Fitting a nanobody to an acidic site on a helix-turn-helix protein

A protein surface rich in glutamate is a difficult place to bind. Its carboxylates are well hydrated, and a binder that displaces their water must offer hydrogen bonds or complementary charge in return, while also finding nonpolar surface to rest against. The site considered here, on a helix-turn-helix domain-containing protein from Burkholderiales, has helical glutamates beside a tyrosine and a histidine. The binder is a nanobody of 113 residues.

The target sequence is: MFDYLSCSTTRSRIVTKEQIINMKIGKVIARKRKIAGYTQEEVAEHLGIGSEAYSRIERGLISPGILKLYELADLFKCGVESFLIEGSRRSSDQAEYISQMIAKNSVVDRQLIIALVEKLSRHLLRKGSKAQKETDDSFMV

The starting nanobody is: EVQLVESGGGVVQPGGSLRLSCVASRITDDTNVRAWYRQTPGNQRDWLATIYSTGRADYADSVKGRFTVSRDNAKNTVYLQMNSLRPEDTALYYCRDQRTGYWGQGTLVTVSS

Structure prediction before any mutation:
């Protein structure tokens, strides 16, 4: 009789760090493409690659490479770093993303946003239980 | 190997119009994206417009509203309609195939009174 750990653990449950990163980046690329109003075909043509190869980038099946990220940033009129930070679970990247979002708000609106974030964070921490807290590093992929 | 030939350049007065053509040969024309650039002596080539196989067009701010890019797939030709021309539009105009990165030889546009 096999237990689940001996039968399945090494093959079916391990997703590589590369796969996780590619999926996160691919999702951000897809969102920015839709916001910019391009079809996948148009972006593939811009990059000089096949439509299926581009689709694999958005699905996280292959890495786009650093040069293609810069080309996408130019096409979508965004910072290249946004592809790395907007899907990240790292708290520093999440803070940077929030900073970029609110930079466009007035000072008064930014102050309101900060006040709401503070109240919500305090509420969730108090409610959030005595359960073991995983570190940001253990989730950062 | 793609070959691109630009034509339609010439001398025109300010406020005038010209239509440039870029004829492509030796291409697979299913997925080709074409772009127009221009260059003055001593400067790098400036992007002006791109037309995608879907018919979508993107323009540089400096020419938006004055220039229109279009394509005729039956003739493997991309056009640049230039209206309201200004002296600063004087340049050598190039067509580029985005898939291969190859350039044509250029066609000269001169805008002067």
């Amino acid at each position: 009789m096999f237990d689940y750990l001996s039968c399945s653990t090494t093959r079916s449950r391990i997703v590589t760090k590369e796969q996780i990163i590619n999926m996160k980046i691919g999702k951000v690329i897809a969102r920015k493409r839709k916001i910019a109003g391009y079809t996948q075909e148009e972006v593939a043509e811009h990059l000089g690659i096949g439509s299926e190869a581009y689709s694999r980038i958005e699905r996280g099946l292959i890495s786009p490479g650093i040069l293609k990220l810069y080309e996408l940033a130019d096409l979508f009129k965004c910072g290249v770093e946004s592809f790395l930070i907007e899907g990240s679970r790292r708290s520093s990247d999440q803070a940077e993303y929030i900073s970029q979002m609110i930079a466009k708000n007035s000072v008064v609106d930014r102050q309101l946003i900060i006040a709401l974030v503070e109240k919500l964070s305090r509420h969730l921490l108090r409610k959030g239980s005595k359960a073991q807290k995983e570190t940001d590093d253990s989730f950062m992929v | 190997e793609v070959q691109l030939v630009e034509s339609g350049g010439g001398v025109v007065q300010p406020g005038g119009s010209l239509r440039l053509s870029c004829v492509a040969s030796r291409i697979t024309d299913d997925t080709n994206v074409r772009a127009w650039y221009r260059q003055t002596p001593g400067n790098q080539r400036d992007w002006l417009a791109t037309i995608y196989s879907t018919g979508r067009a993107d323009y540089a701010d400096s020419v938006k509203g004055r220039f229109t890019v279009s394509r005729d797939n039956a003739k493997n030709t991309v056009y640049l309609q230039m209206n309201s021309l200004r002296p600063e539009d004087t340049a050598l105009y190039y067509c580029r195939d985005q898939r291969t990165g190859y350039w044509g030889q250029g066609t000269l546009v001169t805008v002067s009174s």

All structures and outcomes here are computed, so every statement about binding is a prediction with no measurement behind it. Residues are numbered sequentially along each chain, without an antibody numbering scheme. Each variant is built on the best design so far, called the reference, and compared with it.

The starting interface relies mostly on the nanobody's CDR2 loop. Its Y52 lies against target Y38, E42 and H46, while its S53, T54, R56 and D58 form hydrogen bonds along the same patch. From CDR1, V33 touches target E45.

The CDR2 substitution S53G ranks far worse than the starting design. Serine hydrogen-bonds to target E41 and E45 through its side chain, and to E45 through its backbone as well. With glycine, the model finds no reliable placement for the nanobody. The missing hydroxyl is a plausible cause, as is the extra flexibility that glycine gives a loop.

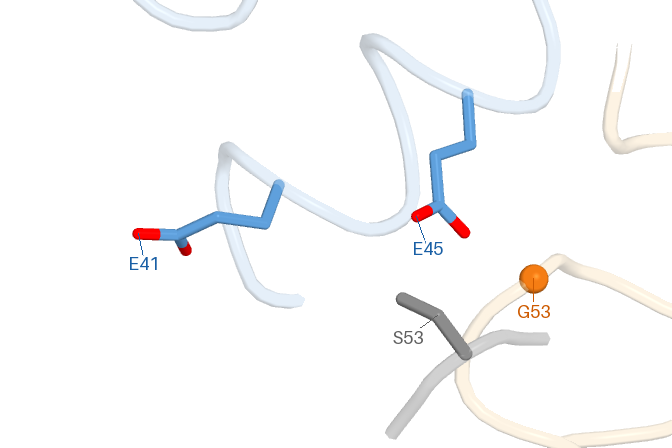
S53G is shown with target E41 and E45, with the old side chain gray, the new one orange and target residues blue, as in all the close-ups. Each close-up shows one of several predicted models, with close polar atoms joined by dashes; the text counts only contacts that most of the models share.

S53E, at the same position, is also far less likely to bind, by the model. Again no dependable complex emerges. The substitution replaces a hydrogen-bond donor with a negative charge where target E41 and E45 would be its neighbors, so repulsion probably compounds the loss of the hydroxyl.

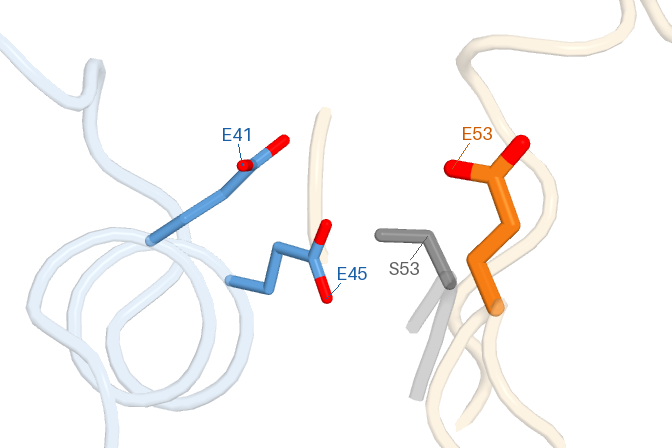
S53E is shown with target E41 and E45.

In CDR1, V33A ranks far better. Alanine keeps the contact that valine makes with target E45, and Q98 in CDR3 gains a hydrogen bond to the backbone of target H46. One interpretation is that the smaller side chain lets the nanobody settle more closely against the helix. This variant becomes the reference.

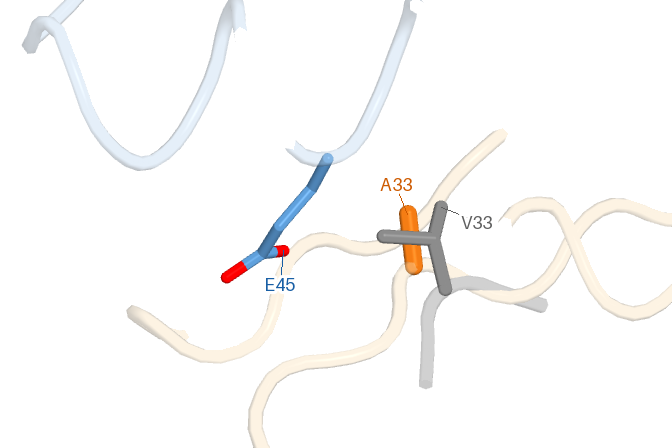
V33A is shown with target E45.

With T54N in CDR2, the ranking falls far below the reference. Threonine rests against target E42 and hydrogen-bonds to it, whereas the asparagine variant cannot be positioned with confidence. Asparagine can also donate hydrogen bonds, so polarity alone seems insufficient. The compact, branched shape of threonine may suit this part of the loop.

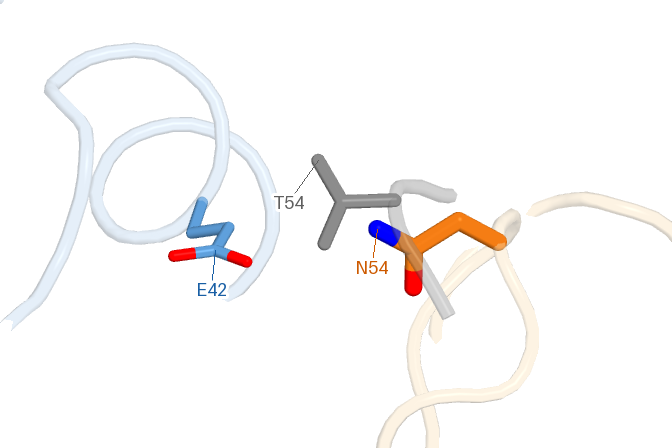
T54N is shown with target E42.

The model rates R56M, also in CDR2, as much less likely to bind. In the reference, arginine lies across target Y38 and E42 and hydrogen-bonds to the backbone of A36 and G37. The methionine variant has no convincing bound arrangement. Methionine offers a long, flexible chain but neither charge nor donors, which suggests that the guanidinium group is what suits this acidic site.

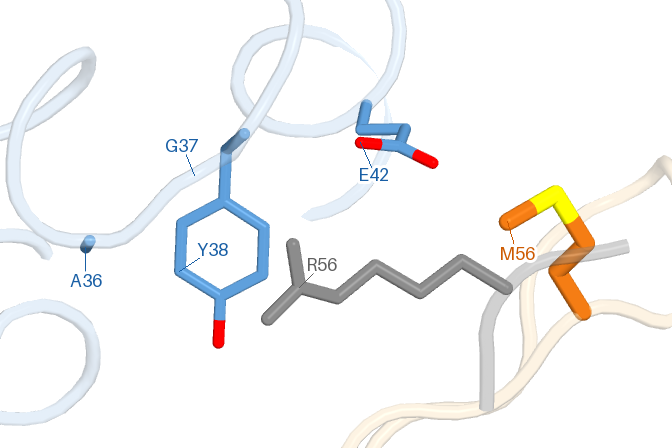
R56M is shown with target A36, G37, Y38 and E42.

Y52F+R99K, which alters CDR2 and CDR3 together, ranks better. Phenylalanine stays against target Y38 and E42 but gives up the tyrosine's contact and hydrogen bond with H46. Lysine, like the arginine it replaces, only grazes target G48. Elsewhere, framework residue W47 now meets target H46, D74 and L75, while binder T54 loses its hold on E42. The interface appears to shift toward the tryptophan, but neither substitution is tested alone, so neither can take the credit. Both join V33A in the reference.

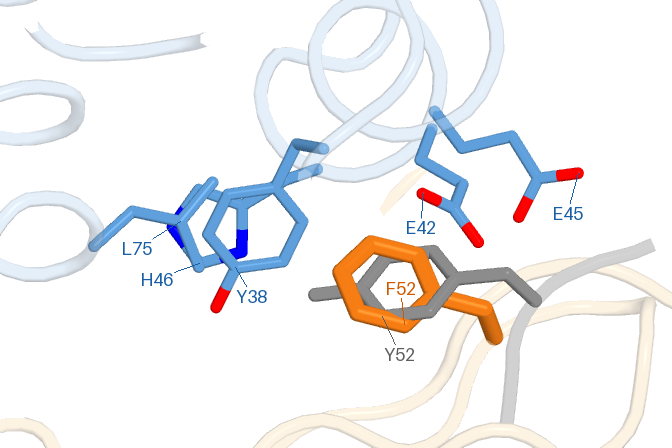
Y52F is shown with target Y38, E42, E45, H46 and L75.

D58Y in CDR2 gives a far worse ranking. Aspartate touches and hydrogen-bonds to target Y38 and forms a salt bridge with K77. Tyrosine trades the polar interactions for packing against Y38 and L75, and framework residue D61 takes over the bridge to K77. Since that charge pairing is replaced, the bulk of the ring may be the greater difficulty.

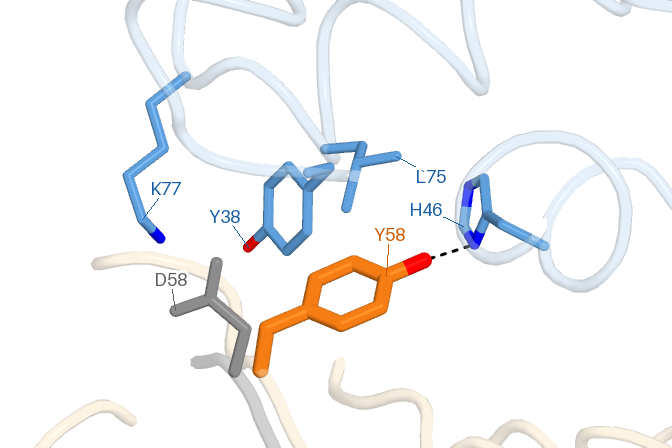
D58Y is shown with target Y38, H46, L75 and K77.

A33H is much less likely than the reference to bind, by the model. Where alanine simply touches target E45, histidine contacts and hydrogen-bonds to both E45 and H46. However, binder W47 loses its packing on H46 and L75, and binder T50 keeps only a packing contact with H46 in place of a hydrogen bond. The larger residue seems to win local interactions by disturbing its neighbors, which is why a substitution must be judged across the whole interface.

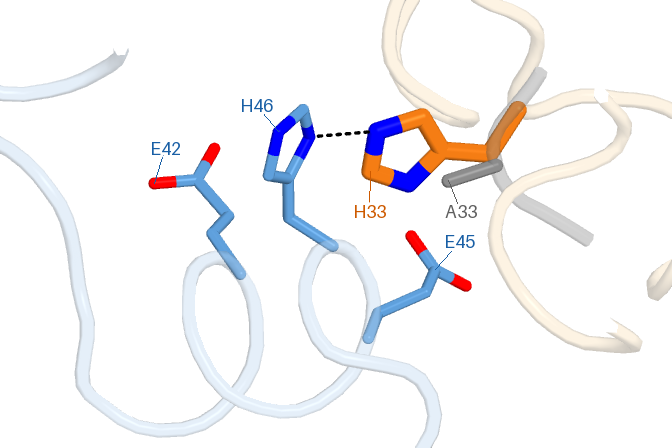
A33H is shown with target E42, E45 and H46.

The T54Y variant ranks worse. In the current reference, threonine only brushes target E42, and tyrosine makes an equally marginal contact with E45. Binder F52 gains packing on E45 and H46, so the contacts do not explain the decline. Taken with T54N, the result suggests that this position favors threonine for its size or its effect on loop shape.

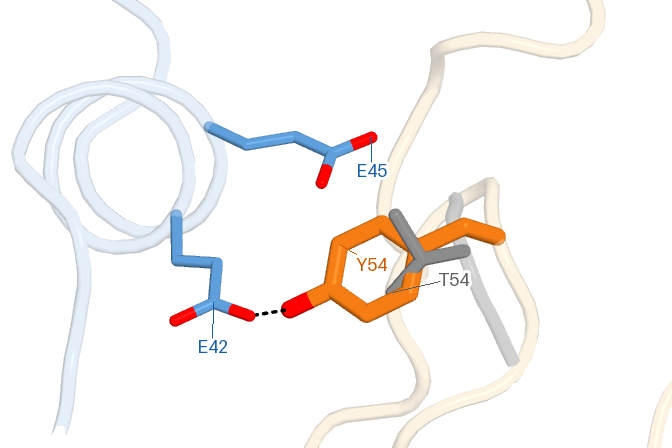
T54Y is shown with target E42 and E45.

For F52H, the predicted likelihood of binding drops steeply. Phenylalanine covers target Y38 and E42, and with histidine the model no longer settles on a trustworthy complex. Tyrosine and phenylalanine both support a bound structure here, so the position probably needs a six-membered aromatic ring, for which the smaller, more polar imidazole is a poor substitute.

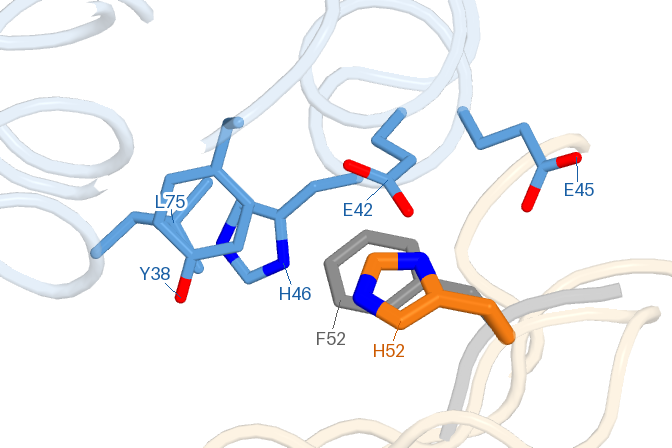
F52H, with the variant laid onto the earlier design's pose, is shown with target Y38, E42, E45, H46 and L75.

A33I ranks worse than the reference. Alanine's contact with target E45 is lost, and isoleucine finds no consistent partner, although binder T54 gains a hydrogen bond to E42 and R56 gains one to the backbone of A36. Valine, histidine and isoleucine have each fared worse than alanine, consistent with there being little room at this position.

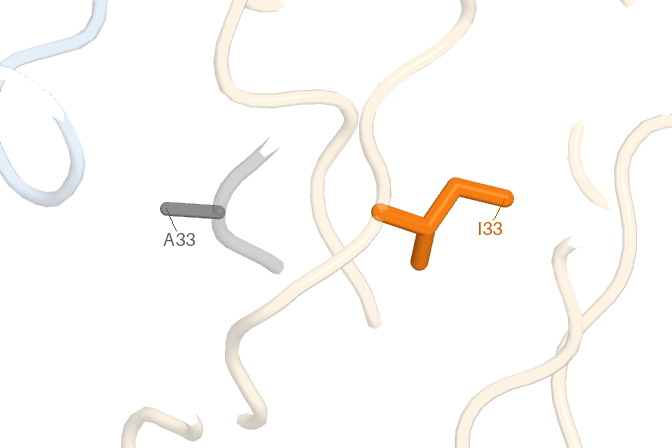
A33I is shown with the old binder laid onto the new pose and no target residue close enough to be drawn.

In CDR3, R96N makes binding far less likely in the model. Arginine forms a salt bridge with target E71, whereas the shorter, neutral asparagine has no lasting contact with the target. Binder A33 also leaves E45, and W47 leaves H46 and D74, while T54 regains its interactions with E42. The salt bridge may therefore help to orient the whole nanobody.

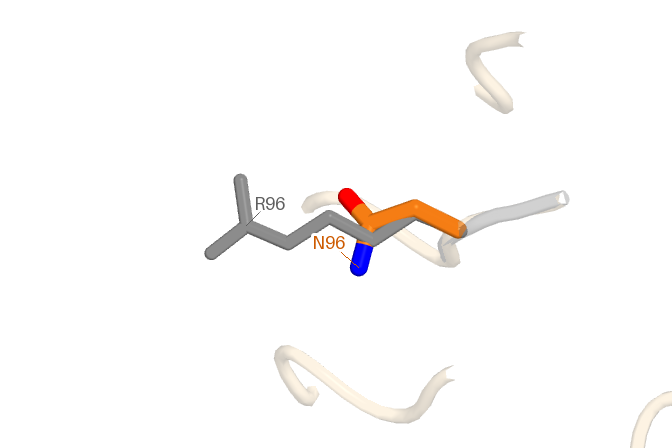
R96N is shown with the old binder laid onto the new pose and no target residue close enough to be drawn.

Y59W in CDR2 leaves the ranking about the same. Both residues hydrogen-bond to target K77 through their own backbone, an interaction that needs no particular ring. The reference keeps its tyrosine.

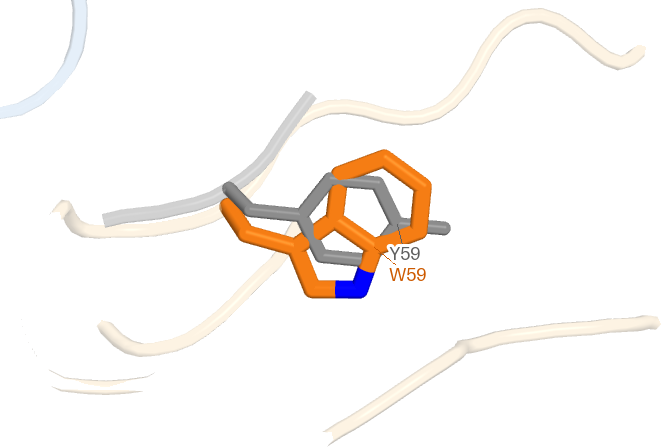
Y59W is shown with no target residue close enough to be drawn.

D58A is more likely to bind, by the model. Alanine still touches target Y38 but loses the aspartate's hydrogen bond to it and the salt bridge to K77, which binder D61 takes over. The same handover occurs in D58Y with the opposite outcome, so it cannot by itself explain either result. Size is the likelier distinction: a methyl group can fit beside Y38 without crowding it or burying a charge. D58A is carried into the reference.

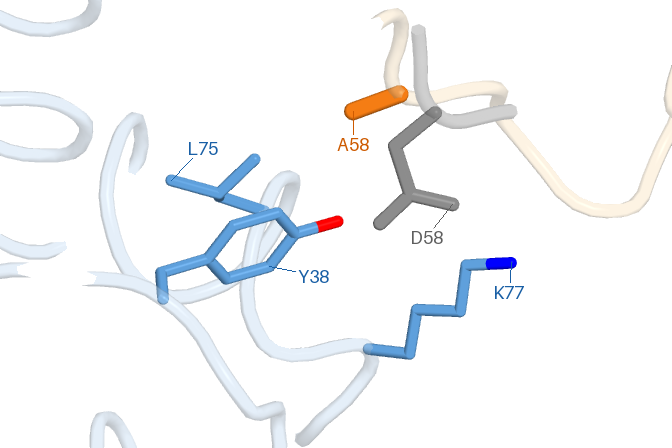
D58A is shown with target Y38, L75 and K77.

S53R+Q98H, spanning CDR2 and CDR3, ranks worse. Arginine keeps the backbone hydrogen bond to target E45 and replaces the serine's side-chain hydrogen bond with packing and a salt bridge. Histidine retains glutamine's hydrogen bond to the backbone of target H46 and adds packing on that residue, and binder F52 gains contact with E45. These apparently favorable contacts do not account for the result, and it cannot be assigned to either substitution alone.

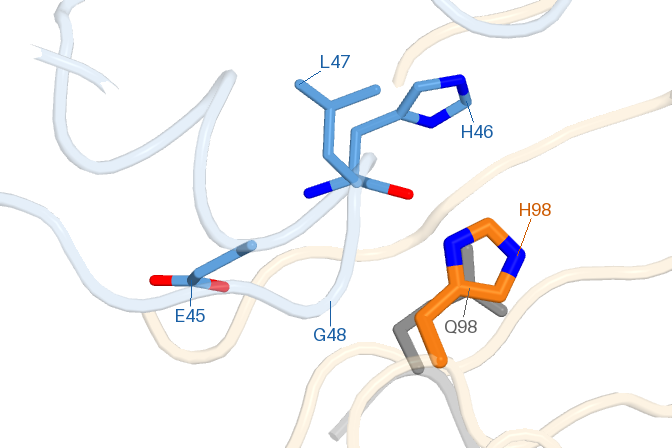
Q98H is shown with target E45, H46, L47 and G48.

The best design overall is V33A+Y52F+D58A+R99K. It ranks far better than the starting nanobody, and its interface is predicted with confidence.

Its sequence is: EVQLVESGGGVVQPGGSLRLSCVASRITDDTNARAWYRQTPGNQRDWLATIFSTGRAAYADSVKGRFTVSRDNAKNTVYLQMNSLRPEDTALYYCRDQKTGYWGQGTLVTVSS

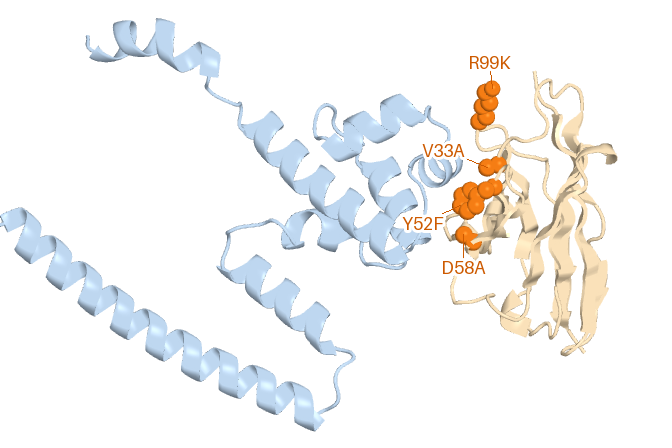
The final complex is shown with the target pale blue, the binder pale orange and the side chains that differ from the start as orange spheres.

For this target, the predictions favor a nonpolar aromatic ring at binder position 52, against target Y38 and E42, surrounded by well-placed polar groups. Serine at 53 hydrogen-bonds to E45, and arginines at 56 and 96 pair with E42 and E71. Threonine is preferred at 54 despite its slight contact, and small side chains suit positions 33 and 58, beside E45 and Y38. Although their own contributions are not isolated, binder W47 covers target H46, D74 and L75, binder T50 and Q98 hydrogen-bond to H46, and binder D61 pairs with K77. Position 59 accepts either tyrosine or tryptophan.

The predictions disfavor bulk at 33, 54 and 58, histidine at 52, glycine or a negative charge at 53, and neutral replacements for the arginines at 56 and 96. On this surface, a side chain that fits without disturbing its neighbors tends to rank above one that merely adds contacts.